# Side-chain changes in a minibinder against isochorismatase

The target is a bacterial isochorismatase.

Target sequence: MADKTALVVIDTQVGFFETPGLPPVPNGERLLENIEGLIRRAREADVAVVHVRHADGPGHPLERGTKGWETHPRVAPQDGEPVVDKETPDSFLRTTLGEELESRGIGRLILAGMQTEYCVDTTCRRAFGLGYNVTLAADAHGTFDGENLTAAQVVAHHNEVMGNGFAEVVPARELSFENPVGA

Starting binder sequence: GERDMYEVIRRLARKYEEMNVYRYGNYLLIGARKGNTTYRYEFVVRKAGDRRLVRLIYYEETKQ

The predicted pose of the binder on its target:
Amino acid sequence: MADKTALVVIDTQVGFFETPGLPPVPNGERLLENIEGLIRRAREADVAVVHVRHADGPGHPLERGTKGWETHPRVAPQDGEPVVDKETPDSFLRTTLGEELESRGIGRLILAGMQTEYCVDTTCRRAFGLGYNVTLAADAHGTFDGENLTAAQVVAHHNEVMGNGFAEVVPARELSFENPVGA
Amino acid sequence: GERDMYEVIRRLARKYEEMNVYRYGNYLLIGARKGNTTYRYEFVVRKAGDRRLVRLIYYEETKQ
Repeated sequence: MADKTALVVIDTQVGFFETPGLPPVPNGERLLENIEGLIRRAREADVAVVHVRHADGPGHPLERGTKGWETHPRVAPQDGEPVVDKETPDSFLRTTLGEELESRGIGRLILAGMQTEYCVDTTCRRAFGLGYNVTLAADAHGTFDGENLTAAQVVAHHNEVMGNGFAEVVPARELSFENPVGA
Repeated sequence: GERDMYEVIRRLARKYEEMNVYRYGNYLLIGARKGNTTYRYEFVVRKAGDRRLVRLIYYEETKQ
């Protein structure tokens, strides 16, 4: 039965925070703190933590095999927590994510990470379409300021849209980490 | 100074063996390779009417 929960941490990688010449992620320290807190609580509740890692080409902040490509040390994987590599905004497309979740009996996903309007957006919609129960951690995803919208506007907009038909949108501090049945 | 964004992209595309162009917010990132050297260009992007202008703010070469 697919009734267990996983925390899926999307693309929280060194290159988004530490690439010379890129602007700081707005509220990036708070974002990392919130994701770190979710991971800690998931581990304490024996809830699966799955890390998704985006790879890109030469010179990109997330170039495969570089320091920038690695998961940020504040949210680093532990033994037993899968790291799923991807090359598109869809965390399921041509990856092992579906198999990792299915083998663990996962039917509910809590999503956090980067970027709100790219990989978080795409993965949230895809997970809903695949039949998962999706919770988006309202203050545990983020992005950069854009040409037309600030990062805060993008985050608020996506919380509204995702919460209207795709996911339950809940602040990180109010999230419940439940595994059914325990001794 | 500022330069036309598409003209910069076209000029750099002729210079390198592999090139990738990315937009991040108000920034343009170009990653490129020639031989065993990787190049990273970062520009701020500003709209000026129907044009997009870029100004280089970071440049790096990394040899293998």

Nothing here has been measured: all structures and all effects on binding are a model's predictions.

## Design 1: A32M

The starting binder is the first parent, the design against which changes are compared. Its A32, on strand 2, only grazes target P58. What does a longer methionine do here?

Prediction: Essentially no change, and the parent stays. M32 also just brushes P58. A salt bridge appears between binder R33 and target E63, without evident benefit.

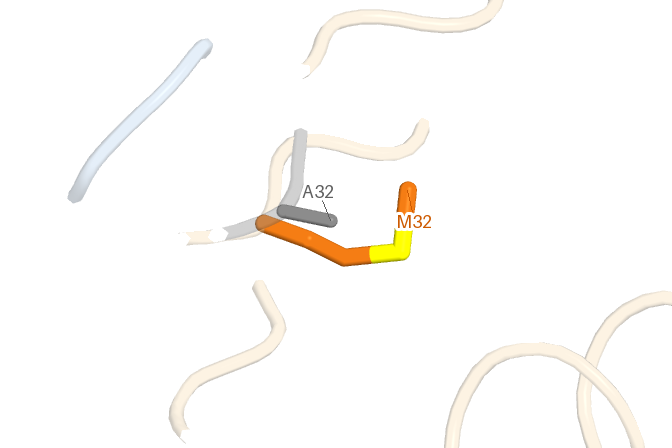
A32M, with the old side chain gray and the new one orange; target residues, blue in other close-ups, are too distant to be drawn. In every panel, a dashed line is a polar contact in that particular model; a bond that most other predictions lack is treated as absent in the text.

## Design 2: N20M and R40S

Binder N20, on strand 1, lightly touches target G57 and P58, while R40, on strand 3, rests against target G59. How do methionine at 20 and serine at 40 fare?

Prediction: A loss, so neither is kept. The model cannot place this binder reliably, which leaves no new contacts to interpret. Either change could be responsible.

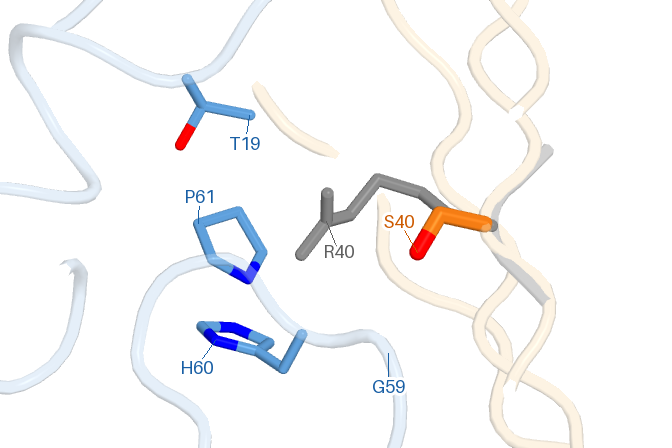
R40S, shown with target T19, G59, H60 and P61.

## Design 3: N20L and R40S

Binder N20, at the edge of target G57 and P58, now becomes leucine, and serine again replaces the arginine lying against target G59. Does a branched side chain at 20 alter the result?

Prediction: This pair also gives a predicted loss, with no dependable bound structure, and is dropped. The shared R40S is a suspect, but both designs also remove N20.

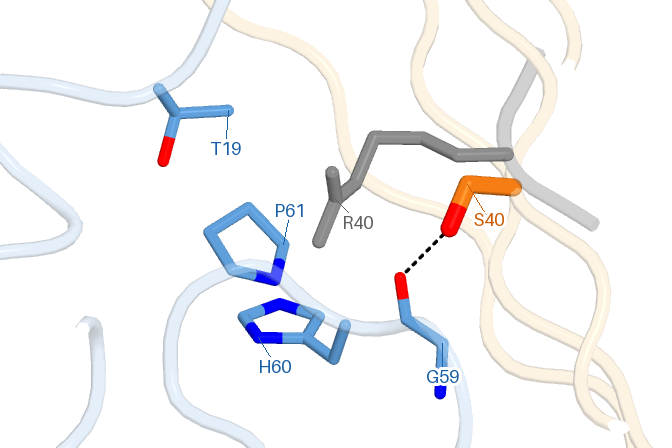
R40S beside target T19, G59, H60 and P61.

## Design 4: R40T

Here only binder R40, the neighbour of target G59, changes. What follows when it becomes a short, polar threonine?

Prediction: The single change brings a predicted loss, and R40 stays. The binder's placement is uncertain, but a reasonable inference is that threonine, like serine, lacks the reach that brings arginine to the target's loops.

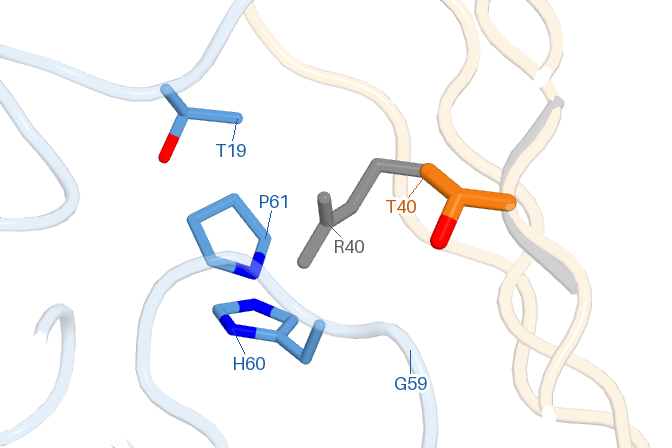
R40T laid onto the parent's pose, with target T19, G59, H60 and P61.

## Design 5: E42I and Y58L

On strand 3, binder E42 lies against target G21 and L22 and hydrogen-bonds to the L22 backbone. On strand 4, binder Y58 covers target P20 and G21. What happens when both become aliphatic?

Prediction: A large gain, making this the new parent. I42 keeps the contacts with G21 and L22 without the hydrogen bond, L58 sits against P20, and binder R40 gains a hydrogen bond to the backbone of target H60. This largely nonpolar loop may suit isoleucine better than a charged glutamate, which is costly to shield from water, though this design cannot separate the two changes.

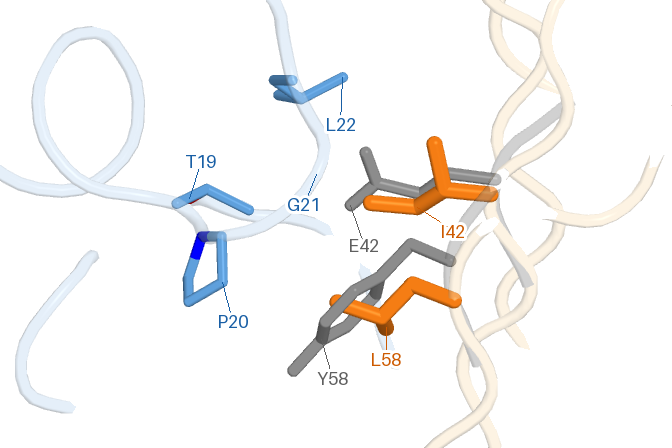
E42I and Y58L with target T19, P20, G21 and L22.

## Design 6: Y24I and N26I

In the new parent, Y24 on strand 1 contacts target F16, L22, P61 and F144 and hydrogen-bonds to H60. Binder N26, in the following loop, hardly reaches target E147. How does isoleucine at both positions compare?

Prediction: The pair yields a predicted gain and is carried forward. I24 retains contact with P61 and F144. I26 lies against target G146 and forms a backbone-to-backbone hydrogen bond with D145. Binder Y22 now rests on target P58 and hydrogen-bonds to the backbones of G57 and P58, while binder E18, R33 and T38 lose contact with P58. The benefit may come from this reseating, and neither change can be credited alone.

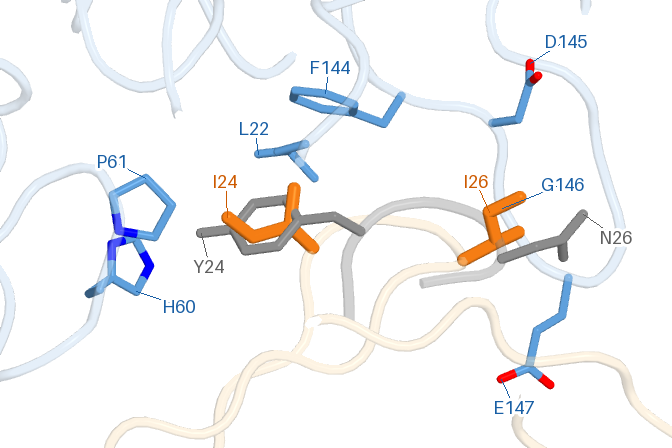
Y24I and N26I among target L22, H60, P61 and F144 through E147.

## Design 7: R23Y and L29M

Binder R23, on strand 1, forms a salt bridge with target E147, and L29, on strand 2, leans on target P61. What do tyrosine and methionine do in their places?

Prediction: The predicted loss is large, and the parent stands. Y23 finds no lasting partner, while M29 touches target L22 and P61. Binder Y22 loses its hydrogen bonds to target G57 and P58. Some packing is added elsewhere, but it probably cannot repay the missing salt bridge and hydrogen bonds.

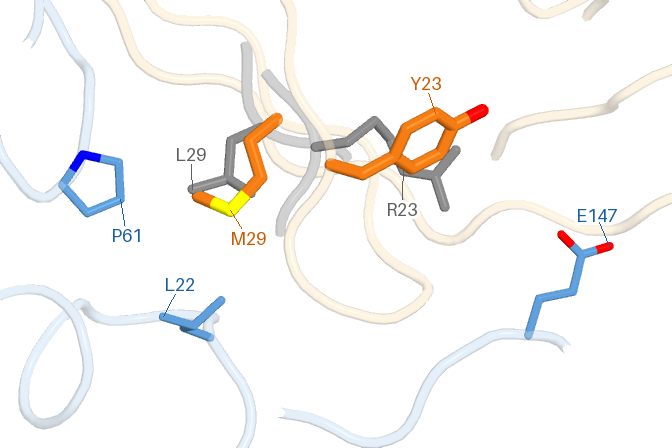
L29M and R23Y with target L22, P61 and E147.

## Design 8: G31T

Binder G31, on strand 2, makes only faint contact with target G59. Does giving it a threonine side chain matter?

Prediction: Predicted binding holds about level, and glycine is retained. T31 hydrogen-bonds to the backbone of target P58 and settles against G59. The contacts do not explain why these additions bring no gain.

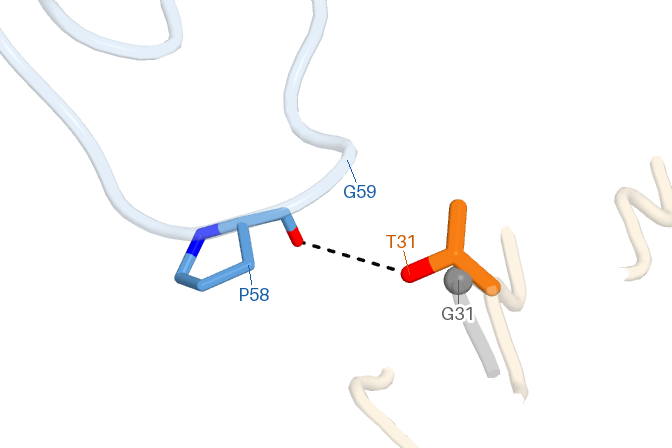
G31T next to target P58 and G59.

## Design 9: I24E and K47L

Binder I24 sits against target P61 and F144, while K47, on strand 3, skims target E147 and N148. What comes of adding a charge at 24 and removing one at 47?

Prediction: A large loss, and both changes are discarded. E24 hydrogen-bonds to target H60 and Q115, and L47 rests on E147. Burying a carboxylate among nonpolar residues probably costs more than those bonds return. Removing a positive charge near E147 may also contribute.

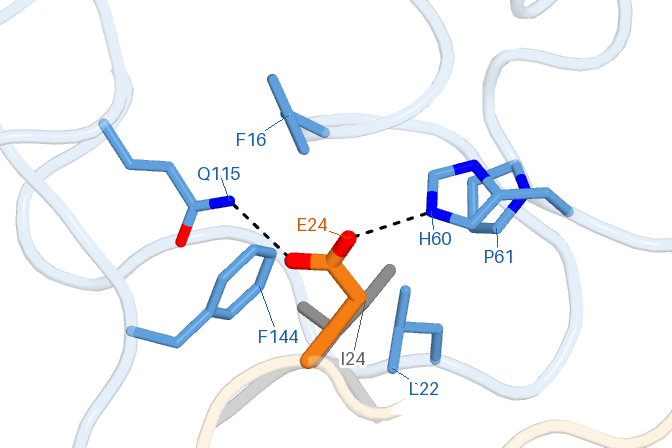
I24E with target F16, L22, H60, P61, Q115 and F144.

## Design 10: R52N

Binder R52, on strand 4, lies along target E147 and forms a salt bridge with it. How does asparagine perform there?

Prediction: The result is a predicted loss, so arginine remains. N52 scarcely reaches E147. Since this is the only change, the likely cause is that a short, neutral side chain gives up both the charge pairing and the packing.

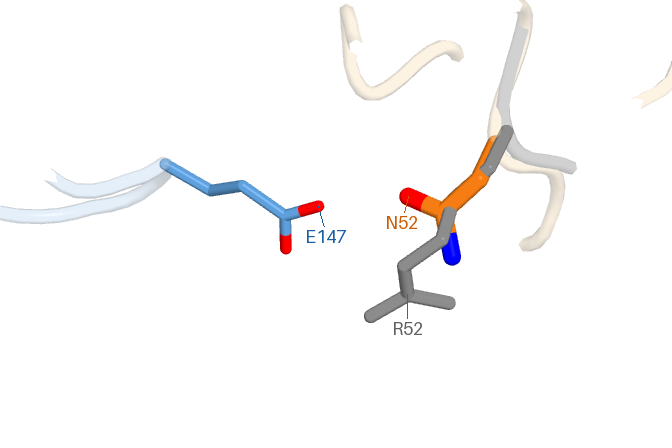
R52N beside target E147.

## Design 11: K47R

Binder K47 is in marginal contact with target E147 and N148. What if arginine supplies the positive charge instead?

Prediction: There is no appreciable difference, and the parent keeps its lysine. R47 touches the same residues just as lightly, suggesting that the two side chains are about interchangeable here.

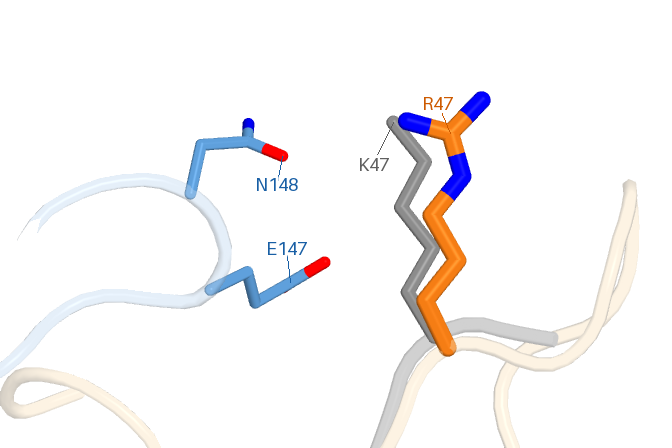
K47R with target E147 and N148.

## Design 12: Y27Q and L58K

Binder Y27, on strand 2, lies across target L22 and P23, and L58 meets target G21 in this parent. How does the design respond to glutamine at 27 and lysine at 58?

Prediction: It suffers a large predicted loss and is set aside. No reliable bound arrangement emerges. Flexible polar side chains may be a poor match for this nonpolar loop, but the share due to each is unknown.

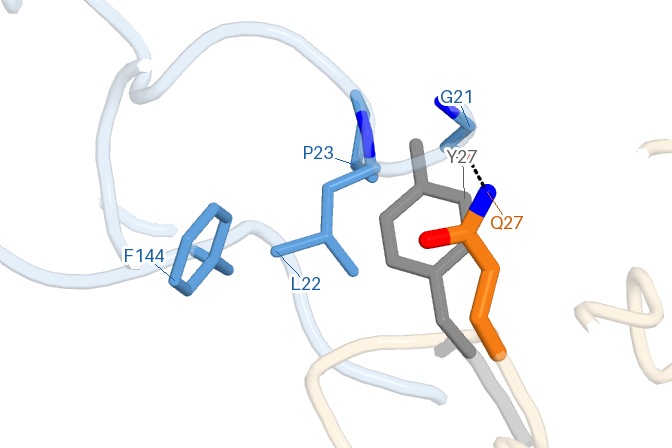
Y27Q with target G21, L22, P23 and F144.

## Design 13: I24W and Y27M

Binder I24 contacts target P61 and F144, and Y27 contacts target L22 and P23. What is the effect of placing an aromatic side chain at 24 while removing the one at 27?

Prediction: A large loss leaves the parent in place. W24 touches target F16, L22, H60, P61 and F144, while M27 keeps only P23. Binder Y22 trades its hydrogen bonds to target G57 and P58 for one to D56. Tryptophan's bulk may shift the binder, and losing the ring at 27 may add to the cost.

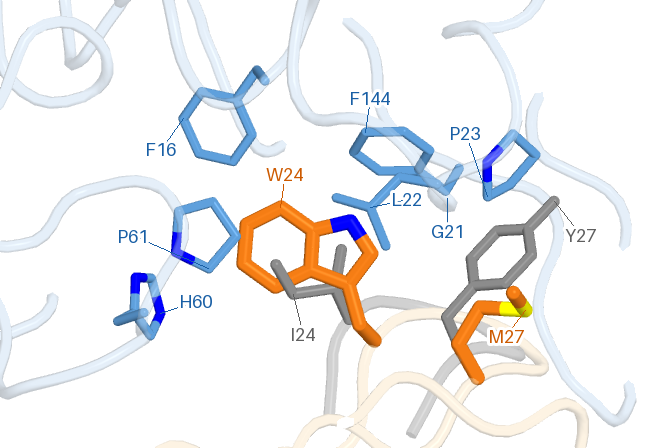
I24W and Y27M among target F16, G21, L22, P23, H60, P61 and F144.

## Design 14: G25Y and Y27M

Binder G25, in a loop, just brushes target F144, D145 and G146. It becomes tyrosine, while methionine again replaces the Y27 ring over target L22 and P23. Where does this combination land?

Prediction: Far below the parent, a large predicted loss, and it is not kept. The model offers no trustworthy placement. The binder's loop may need glycine's small size or flexibility, but Y27M could also account for the result.

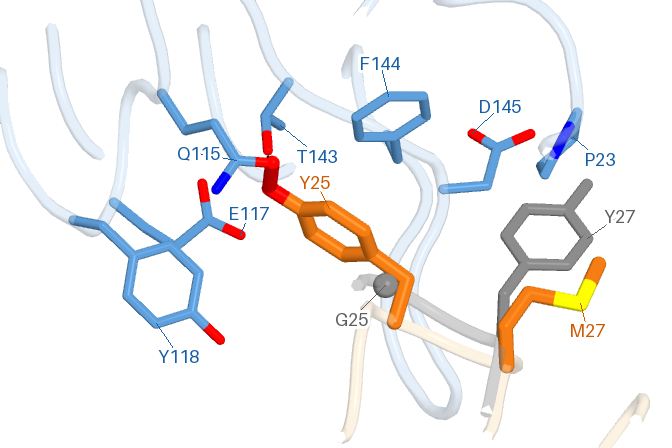
G25Y and Y27M with target P23, Q115, E117, Y118, T143, F144 and D145.

## Design 15: L58Y

Binder L58 rests against target G21. What happens when this position returns to its starting tyrosine?

Prediction: A gain, and this design becomes the parent. Y58 spans both P20 and G21 of the target, probably because a flat ring covers a proline and the exposed glycine backbone better than leucine does. This suggests that E42I drove the gain in design 5, although positions 24 and 26 have changed since then.

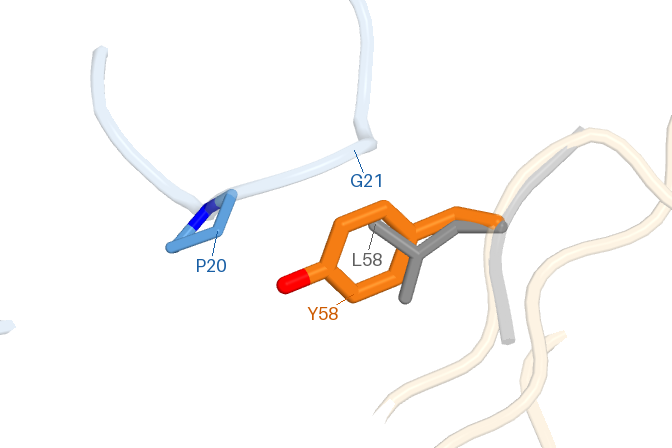
L58Y beside target P20 and G21.

## Design 16: N20S and Y27F

Binder N20 grazes target P58, and Y27 lies on target L22 and P23. What results from shortening the first to serine and removing the hydroxyl from the second?

Prediction: These modest changes produce a large predicted loss and are dropped. S20 and F27 keep the same contacts, but binder R40 loses the hydrogen bond it makes to the backbone of target P20 in the parent. The contacts do not readily explain so large an effect or show which change causes it.

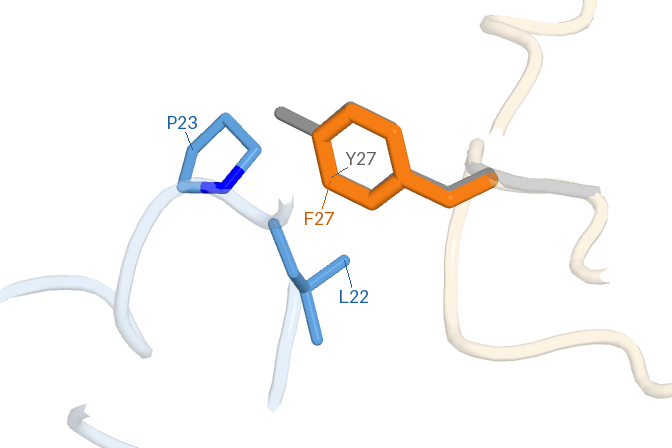
Y27F with target L22 and P23.

## Design 17: R40W

Binder R40 donates a hydrogen bond to the backbone of target P20. How does tryptophan, another large side chain, compare?

Prediction: Tryptophan gives a predicted loss, and the parent is retained. W40 lies against target G59 but lacks the hydrogen bond. Taken with the serine and threonine designs, this suggests that the position needs a long, flexible donor, and perhaps the positive charge, more than it needs bulk.

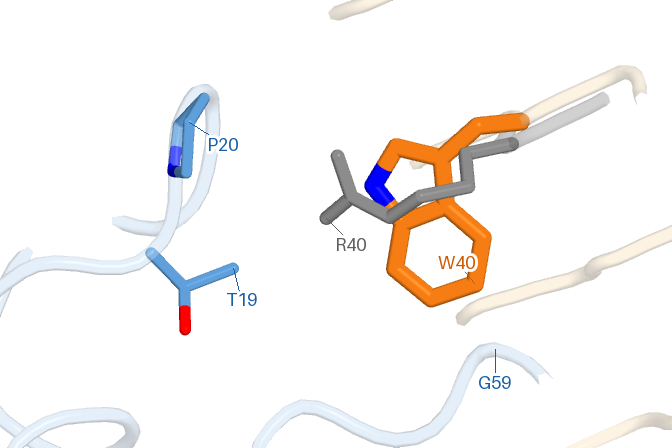
R40W with target T19, P20 and G59.

## The final design: Y24I, N26I and E42I

Design 15 is the best overall, with a large predicted gain over the start and a confidently modelled interface.

Final binder sequence: GERDMYEVIRRLARKYEEMNVYRIGIYLLIGARKGNTTYRYIFVVRKAGDRRLVRLIYYEETKQ

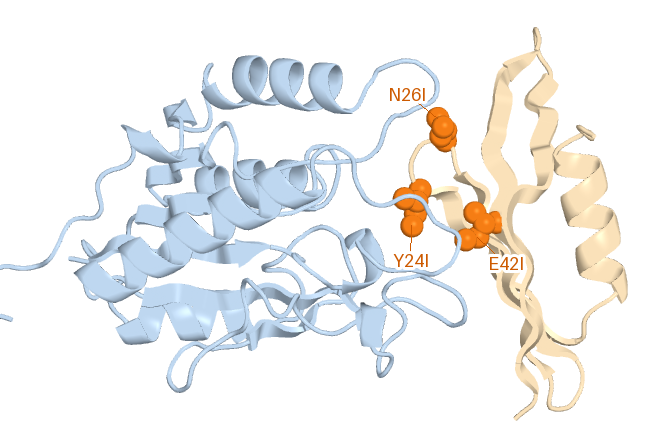
The whole final complex, with the target pale blue, the binder pale orange and side chains that differ from the start as orange spheres.

## What this target wants from a binder

The modelled site is made of target loops. Along target P20 to P23, the predictions favor nonpolar and aromatic cover from binder I42, Y27 and Y58, with R40 reaching the P20 backbone. They disfavor short side chains or tryptophan at 40. Every design replacing Y27 shows a large predicted loss, though each also carries a second change.

Around target G57 to P61, the favored arrangement has binder Y22 hydrogen-bonding to the backbone, L29 against P61, and a compact hydrophobic I24 meeting target P61 and F144. Paired changes that put charge or extra bulk at 24 fare poorly, even when they add contacts.

Along target D145 to N148, the predictions favor backbone pairing from binder I26, next to a retained G25, and positive charge around target E147. Binder R23 and R52 supply the salt bridges, with the clearest evidence for R52, while either lysine or arginine serves at 47. Designs that remove these charges are all predicted to bind less well.